Researcher: The target is a bacterial HNH nuclease domain-containing protein, with this sequence: MAHQVNRTLLNEPFDQLIVLYVWSKATIIPKHDQNEIRKDRCGAWIKFADYGNVNSEYGWEIDHEKPVAKGGTDDLKNLQPLHWRNNRGKGDNWPDWTCSYKSSK

The starting nanobody, numbered sequentially along its chain, is: QVQLQESGGGLVQAGGSLRLSCAASGRTISDYTMGWFRQAPGKEREFVATILPDGDEIYYTDSVKGRFTISRDNAKNTVYLQMNSLKPDDTAVYYCAALNVDEPTSSGGRNETYWGQGTQVTVSS

This is the structural model for those sequences.
Amino acid sequence: MAHQVNRTLLNEPFDQLIVLYVWSKATIIPKHDQNEIRKDRCGAWIKFADYGNVNSEYGWEIDHEKPVAKGGTDDLKNLQPLHWRNNRGKGDNWPDWTCSYKSSK
Amino acid sequence: QVQLQESGGGLVQAGGSLRLSCAASGRTISDYTMGWFRQAPGKEREFVATILPDGDEIYYTDSVKGRFTISRDNAKNTVYLQMNSLKPDDTAVYYCAALNVDEPTSSGGRNETYWGQGTQVTVSS
């Protein structure tokens, strides 16, 4: 079965502690509450509460930097927070991929 | 492997306070993300609070914000949950949890969350 987005190697939801740890890797936005809103590596704003919500303009997911399809694992070093639009644009592209979305505000 | 022992639970009246402790052994918790979860009868275990290894990142579930405070004392290898303004809805078994952020999974294994045995908190009206 093909690996699904925002899932572990075994296609299970990530444990809550892993979600919180991966969130901590997102870029802090000066003068904003780092527990509520941050940026992914592409400059897209993401909200902690919108984890896994593809109906939110601030929705985000846990991405395997090296994709599972290419042998990537659930090592915490291989997990990154991406806005869901950037996760879709990345797909299984690695190591070369291009950001698809950046918040304009 | 880390072992976790919670303490400090009990019976308290609404509006009261309790301080939970989670003593860790077997491993130093300085490299662990530590958290508190709770499970009320007939409900799934839910997230309450977490503190990252360096202590500068703390998260709370919305229902406890402003009332509960998580802290860690790495010298005592212990994590605390100060619970103020307790409500009957806070009644649950409270579990300490630990995630080692440096543990590799290169063999395709899972990240392992370690759990304590829990301590009962009962809030009466």

Modeller: All structures and binding changes here are computed predictions, with nothing measured in the lab.

Researcher: Can I order G35I/T50Y/T113V without worrying about losing binding?

Modeller: No, predicted binding drops sharply. In the starting design, the binder's Gly35 and Thr113 only graze the target's Leu17, Thr113 also brushes Asp15, and Thr50 rests against the target's Leu20. The candidate has no reliable docked arrangement, so its contacts can't be read. Isoleucine and tyrosine may crowd the target's helix, but no single substitution can be blamed. The starting design remains the template, the best design so far.

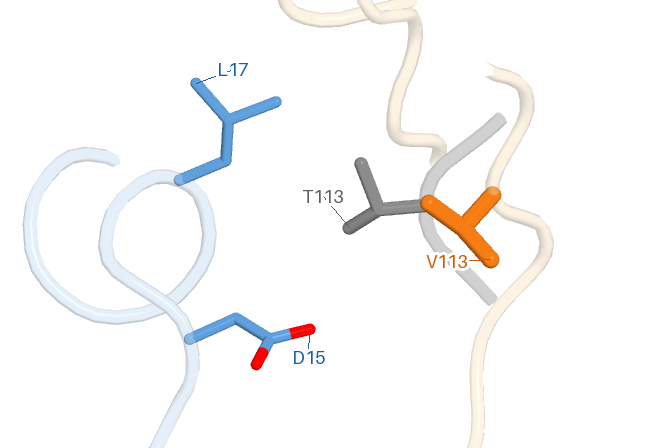
T113V is overlaid on the earlier pose near the target's Asp15 and Leu17, with the old side chain gray, the new one orange and target residues blue. These views use one predicted model apiece and draw its polar contacts as dashes; the text goes by what most predictions agree on, which may be fewer bonds.

Researcher: Is binding lower or higher after T33M?

Modeller: Much higher, by prediction. The binder's Thr33, in CDR1, touches only the target's Leu17, whereas methionine reaches Leu17, Leu20 and Tyr21. A long, flexible, nonpolar side chain probably covers this hydrophobic helix face better than a short polar one. The gain comes despite a lost hydrogen bond from the binder's Thr105 to the target's Asp75. This candidate becomes the template.

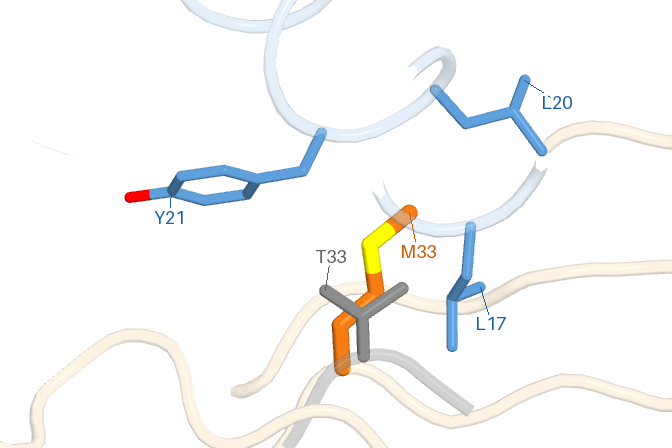
T33M is shown with the target's Leu17, Leu20 and Tyr21.

Researcher: Does Y59F/L99P/N111L push affinity up or down?

Modeller: Down, in the prediction. In CDR2, Phe59 keeps the tyrosine's contact with the target's Asn35 and adds Trp23, Ser24 and Arg38. In CDR3, however, Leu99 lies against the target's Leu17, Ile18 and Leu76, and proline keeps only Leu17. The binder's Leu111 meets the target's Phe14, Ile18 and Asp74, but lacks the asparagine's Leu76 contact and hydrogen bond to the Asp74 backbone. The binder's Val101 also leaves the target's Tyr21. Poorer CDR3 packing may be responsible, though the substitutions can't be separated. The template stays.

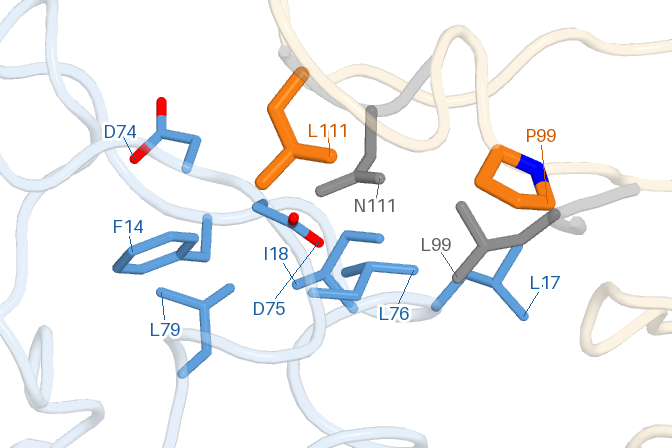
N111L and L99P are shown among target residues including Phe14, Leu17, Ile18, Asp74 and Leu76.

Researcher: Summarise what L99Y does to binding.

Modeller: Greatly reduced binding is predicted. Tyrosine still meets the target's Ile18 and Leu76 but gives up Leu17. The binder's Asn111 also loses the target's Leu76 and its hydrogen bond to the Asp74 backbone. The ring seems too bulky for this spot and may displace its neighbours, so Leu99 stays.

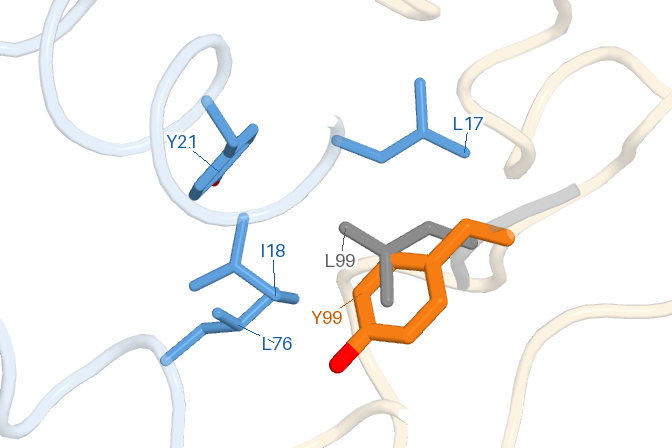
L99Y is shown with the target's Leu17, Ile18, Tyr21 and Leu76.

Researcher: Can I order T105L without losing binding?

Modeller: Yes, predicted binding improves. In the template, CDR3's Thr105 has no consistent contact with the target. Leucine settles against the target's Asp74 and Asp75, with a backbone hydrogen bond to Asp75. Even acidic residues offer some carbon surface, and packing there may hold the two loops together. T105L joins T33M in the template.

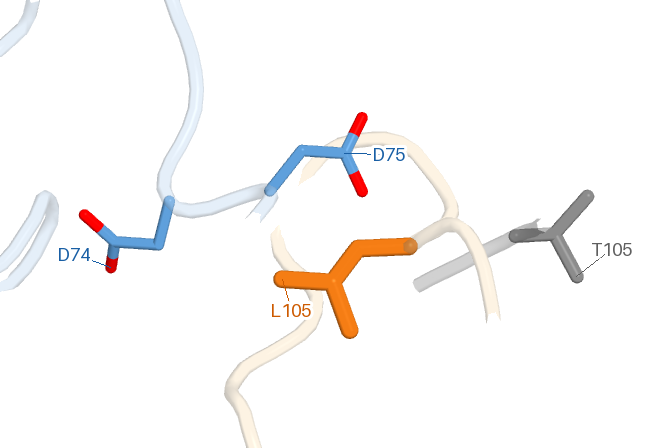
T105L is shown by the target's Asp74 and Asp75, with the old binder overlaid on the new pose.

Researcher: Is binding lower or higher after L105R?

Modeller: Lower, as modelled. Arginine might seem a natural partner for the target's Asp74 and Asp75, yet it only skims Asp75, losing leucine's packing and the backbone hydrogen bond. The binder's Asn111 also loses the target's Ile18 and its bond to the Asp74 backbone. No salt bridge forms to compensate, so the template keeps leucine.

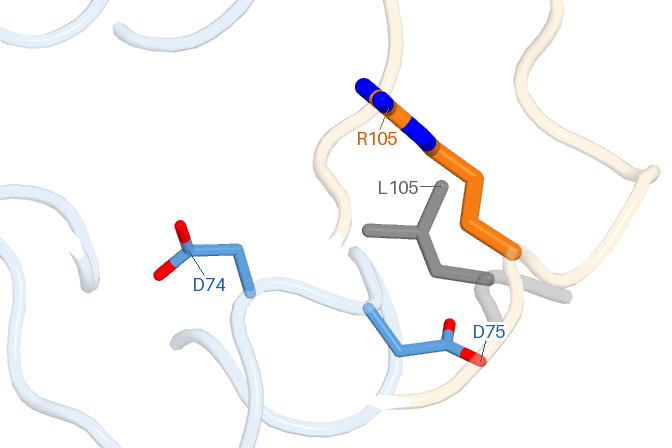
L105R is shown with the target's Asp74 and Asp75.

Researcher: What's your opinion on P104N: affinity up or down?

Modeller: Neither, the prediction suggests. CDR3's Pro104 brushes the target's Asp75, and asparagine finds no lasting partner. The binder's Glu103 gains packing and a hydrogen bond with the target's Tyr21, plus a salt bridge to Lys25. Meanwhile the binder's Leu99 leaves the target's Leu76, and Leu105 loses Asp74 and the backbone bond to Asp75. The loop apparently trades one set of contacts for another. The template is unchanged.

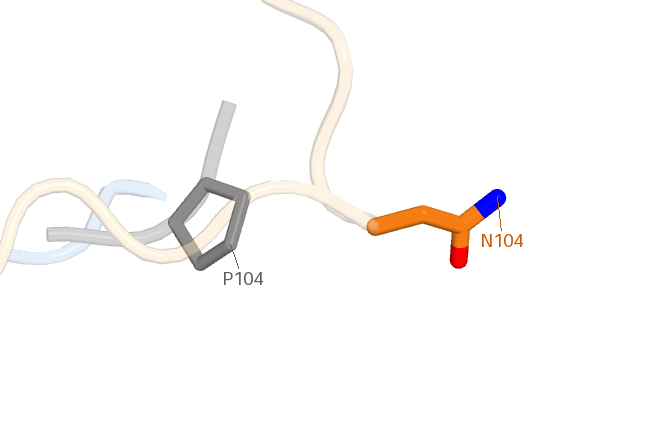
P104N is shown with the old binder overlaid on the new pose and no target residue close enough to draw.

Researcher: Sum up the consequence of S107Y.

Modeller: Essentially unaltered predicted binding. Neither serine nor tyrosine at this CDR3 position engages the target consistently, so the ring has nothing to offer. A salt bridge from the binder's Lys65 to the target's Asp33 disappears without evident cost. The substitution isn't kept.

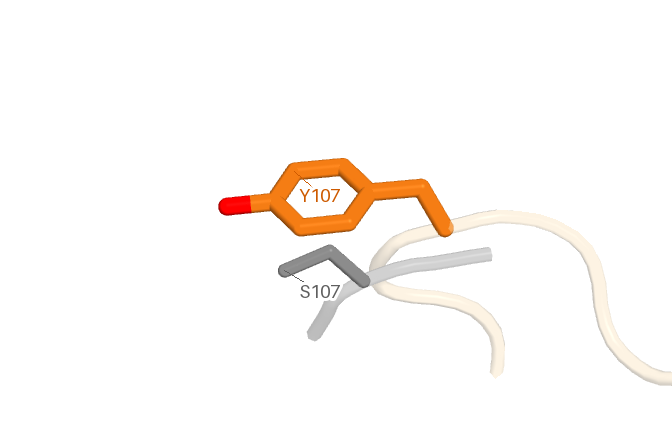
S107Y is shown with no target residue near enough to draw.

Researcher: Could I order L99V without worrying about binding?

Modeller: Yes, binding is expected to hold steady. Valine retains leucine's contacts with the target's Leu17 and Ile18 but no longer reaches Leu76. That suggests a smaller aliphatic side chain suffices and this Leu76 contact is dispensable. With no gain, the template keeps Leu99.

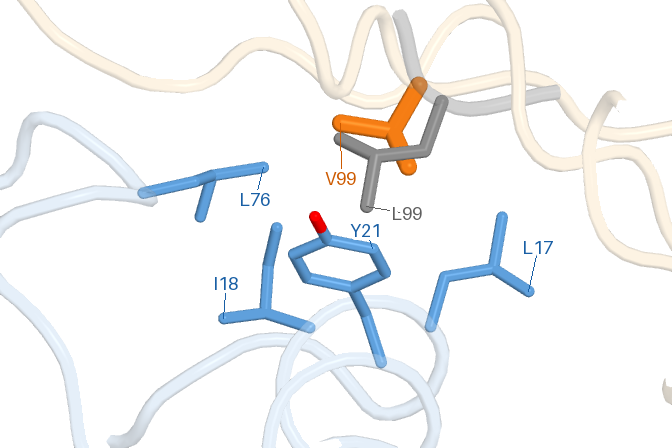
L99V is shown with the target's Leu17, Ile18, Tyr21 and Leu76.

Researcher: Lower or higher binding after G109A?

Modeller: Neither; the prediction is about the same. Glycine and alanine at this CDR3 position both make only glancing contact with the target's Asp74. The extra methyl group seems tolerated but idle, and it isn't carried forward.

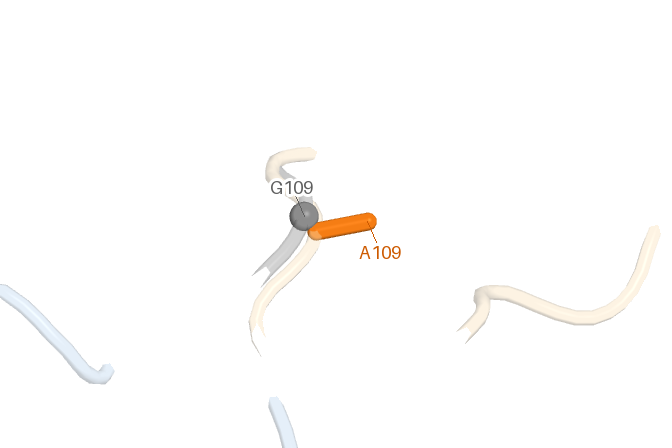
G109A is shown without target residues, none being close enough to draw.

Researcher: Which way do you think L99F pushes affinity?

Modeller: Far down, by prediction. Phenylalanine touches the same target residues as leucine: Leu17, Ile18 and Leu76. Elsewhere, though, the binder's Phe37 leaves the target's Gln16, its Lys65 loses the salt bridge to Asp33, and its Thr113 loses a hydrogen bond to Asp15. The ring may be nudging the whole binder out of position. Since tyrosine also fares badly, bulk is a likelier problem than the hydroxyl. Leu99 stays.

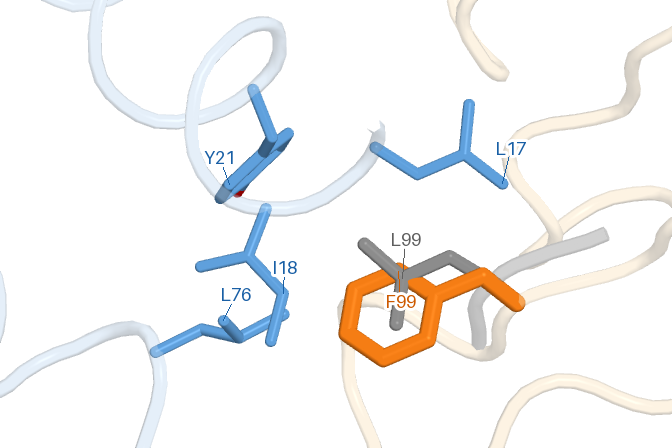
L99F is shown with the target's Leu17, Ile18, Tyr21 and Leu76.

Researcher: Summarise the binding consequence of L105K.

Modeller: Reduced binding, in the prediction. Lysine holds no stable contact, giving up leucine's packing against the target's Asp74 and Asp75 and the backbone hydrogen bond. Together with arginine, this suggests that a long, charged side chain here favors solvent over the acidic loop. The template keeps Leu105.

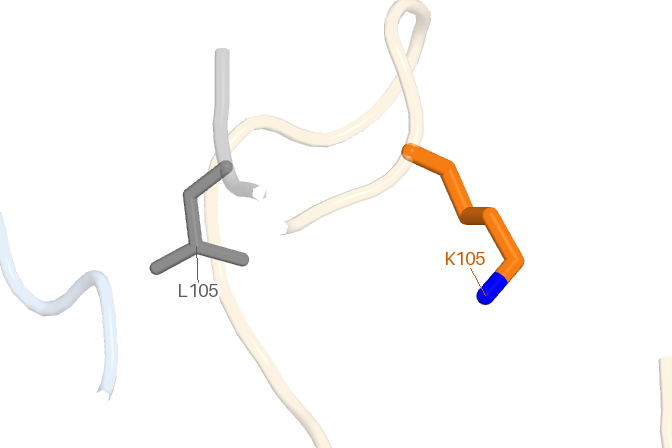
L105K is shown with the old binder overlaid on the new pose and no target residue within drawing range.

Researcher: Can I order N111Y without risking binding?

Modeller: Yes, predicted binding stays about level. Tyrosine keeps the asparagine's contacts with the target's Ile18 and Leu76, adds Asp75, and hydrogen-bonds to the backbone of Leu76 instead of Asp74. The binder's Leu99 loses the target's Leu76. There appears to be room for a ring here, but the exchange is even and the template stays.

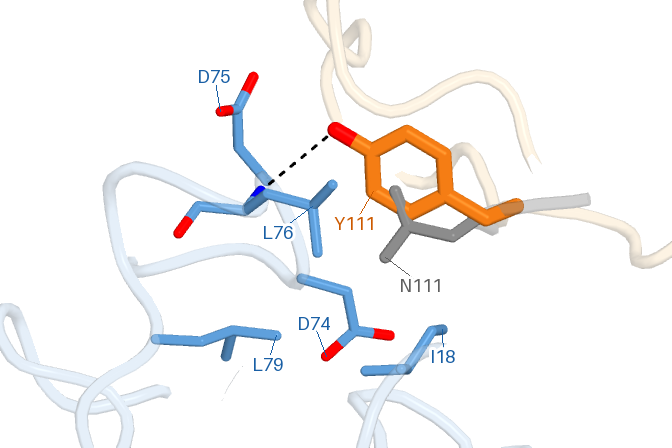
N111Y is shown with the target's Ile18, Asp74, Asp75, Leu76 and Leu79.

Researcher: Is binding lower or higher after D102E/P104R/N111H?

Modeller: Higher, as computed. All three are in CDR3. Glu102, like the aspartate, has no regular target contact. Where proline only brushed the target's Asp75, Arg104 forms a salt bridge with it and lies against Lys77, despite their like charges. His111 trades the target's Ile18 for Asp75, keeps Leu76, and bonds to the backbone of Leu76 rather than Asp74. The binder's Leu99 loses Leu76. Since tyrosine at 111 makes a similar bond without benefit, the salt bridge is a plausible contributor, but nothing isolates it. All three enter the template.

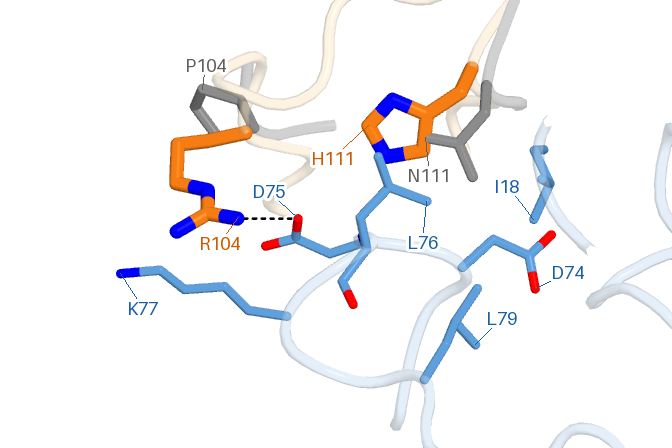
N111H and P104R are shown with target residues including Asp74, Asp75, Leu76 and Lys77.

Researcher: Does A97I move affinity up or down, in your view?

Modeller: Down, according to the prediction. Ala97, at the base of CDR3, just reaches the target's Leu17, and isoleucine presses against it. The binder's Tyr59, Arg110 and His111 gain the target's Trp23, Leu10 and Ile18, respectively. But its Phe37 loses Gln16, Tyr59 loses Phe48, and Arg104 loses the Asp75 salt bridge. Added bulk may shift how the binder sits, so Ala97 stays.

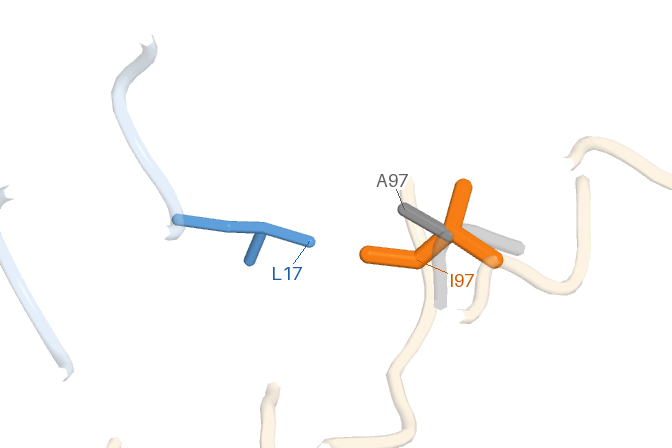
A97I is shown beside the target's Leu17.

Researcher: Sum up I58V/V101P/G109I for binding.

Modeller: Strongly reduced binding is predicted. CDR2's Val58, like isoleucine, merely grazes the target's Asn35. In CDR3, Val101 bridges the target's Tyr21 and Leu76, whereas proline keeps only Tyr21. Ile109 meets the target's Leu9, where glycine skimmed Asp74. The binder's Tyr59, Arg104 and Leu105 lose the target's Phe48, Lys77 and Asp74, respectively. Adding proline and removing glycine could both reshape CDR3, but their shares are unknown. None is kept.

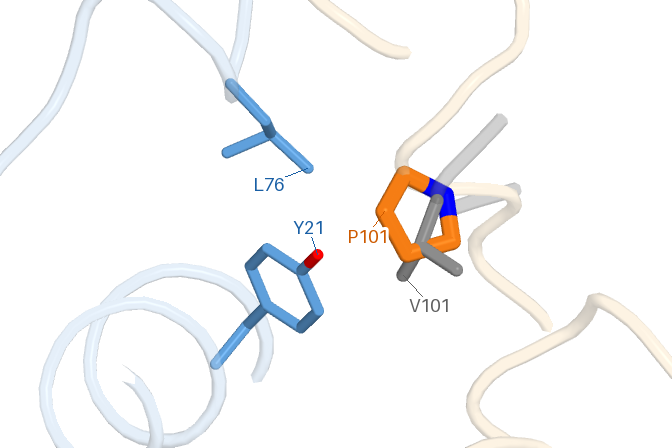
V101P is shown with the target's Tyr21 and Leu76.

Researcher: Can I order L99I without worrying about losing binding?

Modeller: No, predicted binding drops. Isoleucine touches the target's Leu17 and Ile18, just as leucine does in this template, but the binder's Met33 loses Leu17. The contacts explain little more. Branching near the backbone can't be the whole reason, since valine is tolerated in the previous template; isoleucine's exact shape may matter. Leu99 stays.

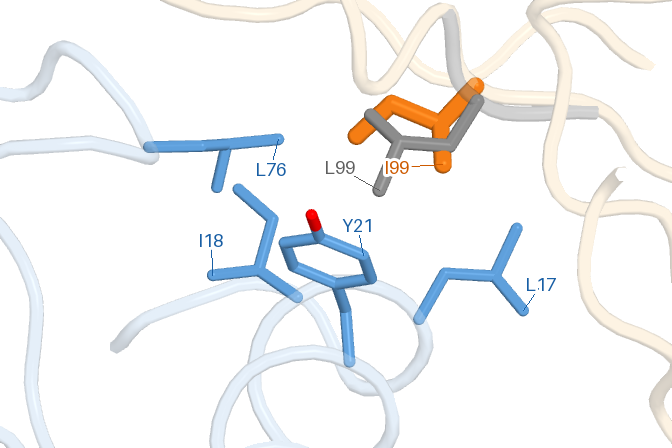
L99I is shown with the target's Leu17, Ile18, Tyr21 and Leu76.

Researcher: Is binding lower or higher after A97L?

Modeller: Much lower, as modelled. Leucine contacts the target's Leu17 more fully than alanine does, but the binder's Phe37 loses that residue. The binder's Tyr59 gains a hydrogen bond to the target's Arg38 while losing Phe48, and His111 gains Ile18 and a bond to the Asp74 backbone. As with isoleucine, the salt bridge from the binder's Arg104 to Asp75 goes. Both results suggest there is little spare room at 97. The template stays.

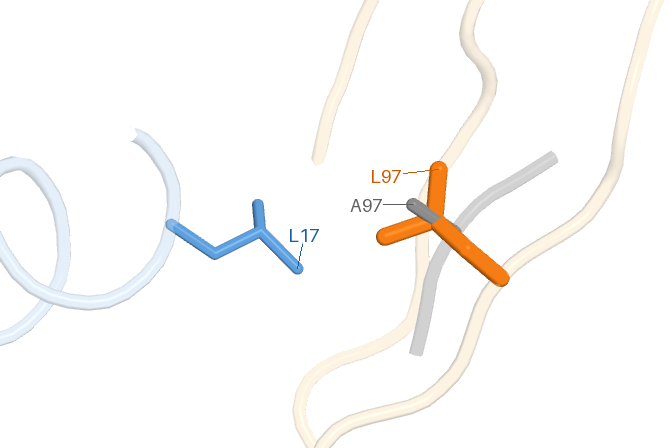
A97L is shown beside the target's Leu17.

Researcher: Which design comes out best overall?

Modeller: The one carrying T33M/D102E/P104R/T105L/N111H, with a confidently modelled interface and far better predicted binding than the start: QVQLQESGGGLVQAGGSLRLSCAASGRTISDYMMGWFRQAPGKEREFVATILPDGDEIYYTDSVKGRFTISRDNAKNTVYLQMNSLKPDDTAVYYCAALNVEERLSSGGRHETYWGQGTQVTVSS

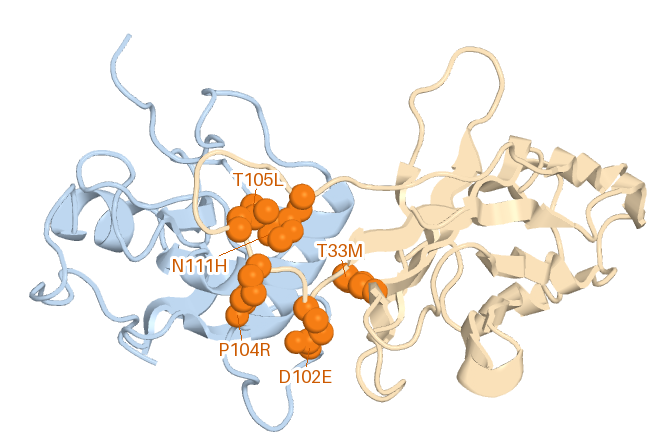
The whole final complex is shown with the target pale blue, the binder pale orange and side chains that differ from the start as orange spheres.

Researcher: What does this target want from a binder?

Modeller: The predictions favor close nonpolar cover of the target's helix at Leu17, Ile18, Leu20 and Tyr21. On the binder, that means methionine at 33 and leucine or valine at 99, supported by Phe37, Phe47, Thr50, Leu52 and Val101.

Along the target's Asp74 to Lys77, they favor the binder's Leu105, together with Arg104 pairing with Asp75 and His111 bonding to the Leu76 backbone, though the last two improve the prediction only as part of a group. Around the edges, the binder's Glu57 and Arg110 pair with the target's Arg38 and Glu12, while its Tyr59 and Thr113 hydrogen-bond to the Asn35 backbone and Asp15.

They disfavor bulky replacements for the binder's Ala97, aromatic rings or isoleucine at 99, and lysine or arginine at 105. Prolines at 99 and 101 are suspect, although they appear only in combinations. Tyrosine at 107 and alanine at 109, which hardly engage the target, bring no predicted gain.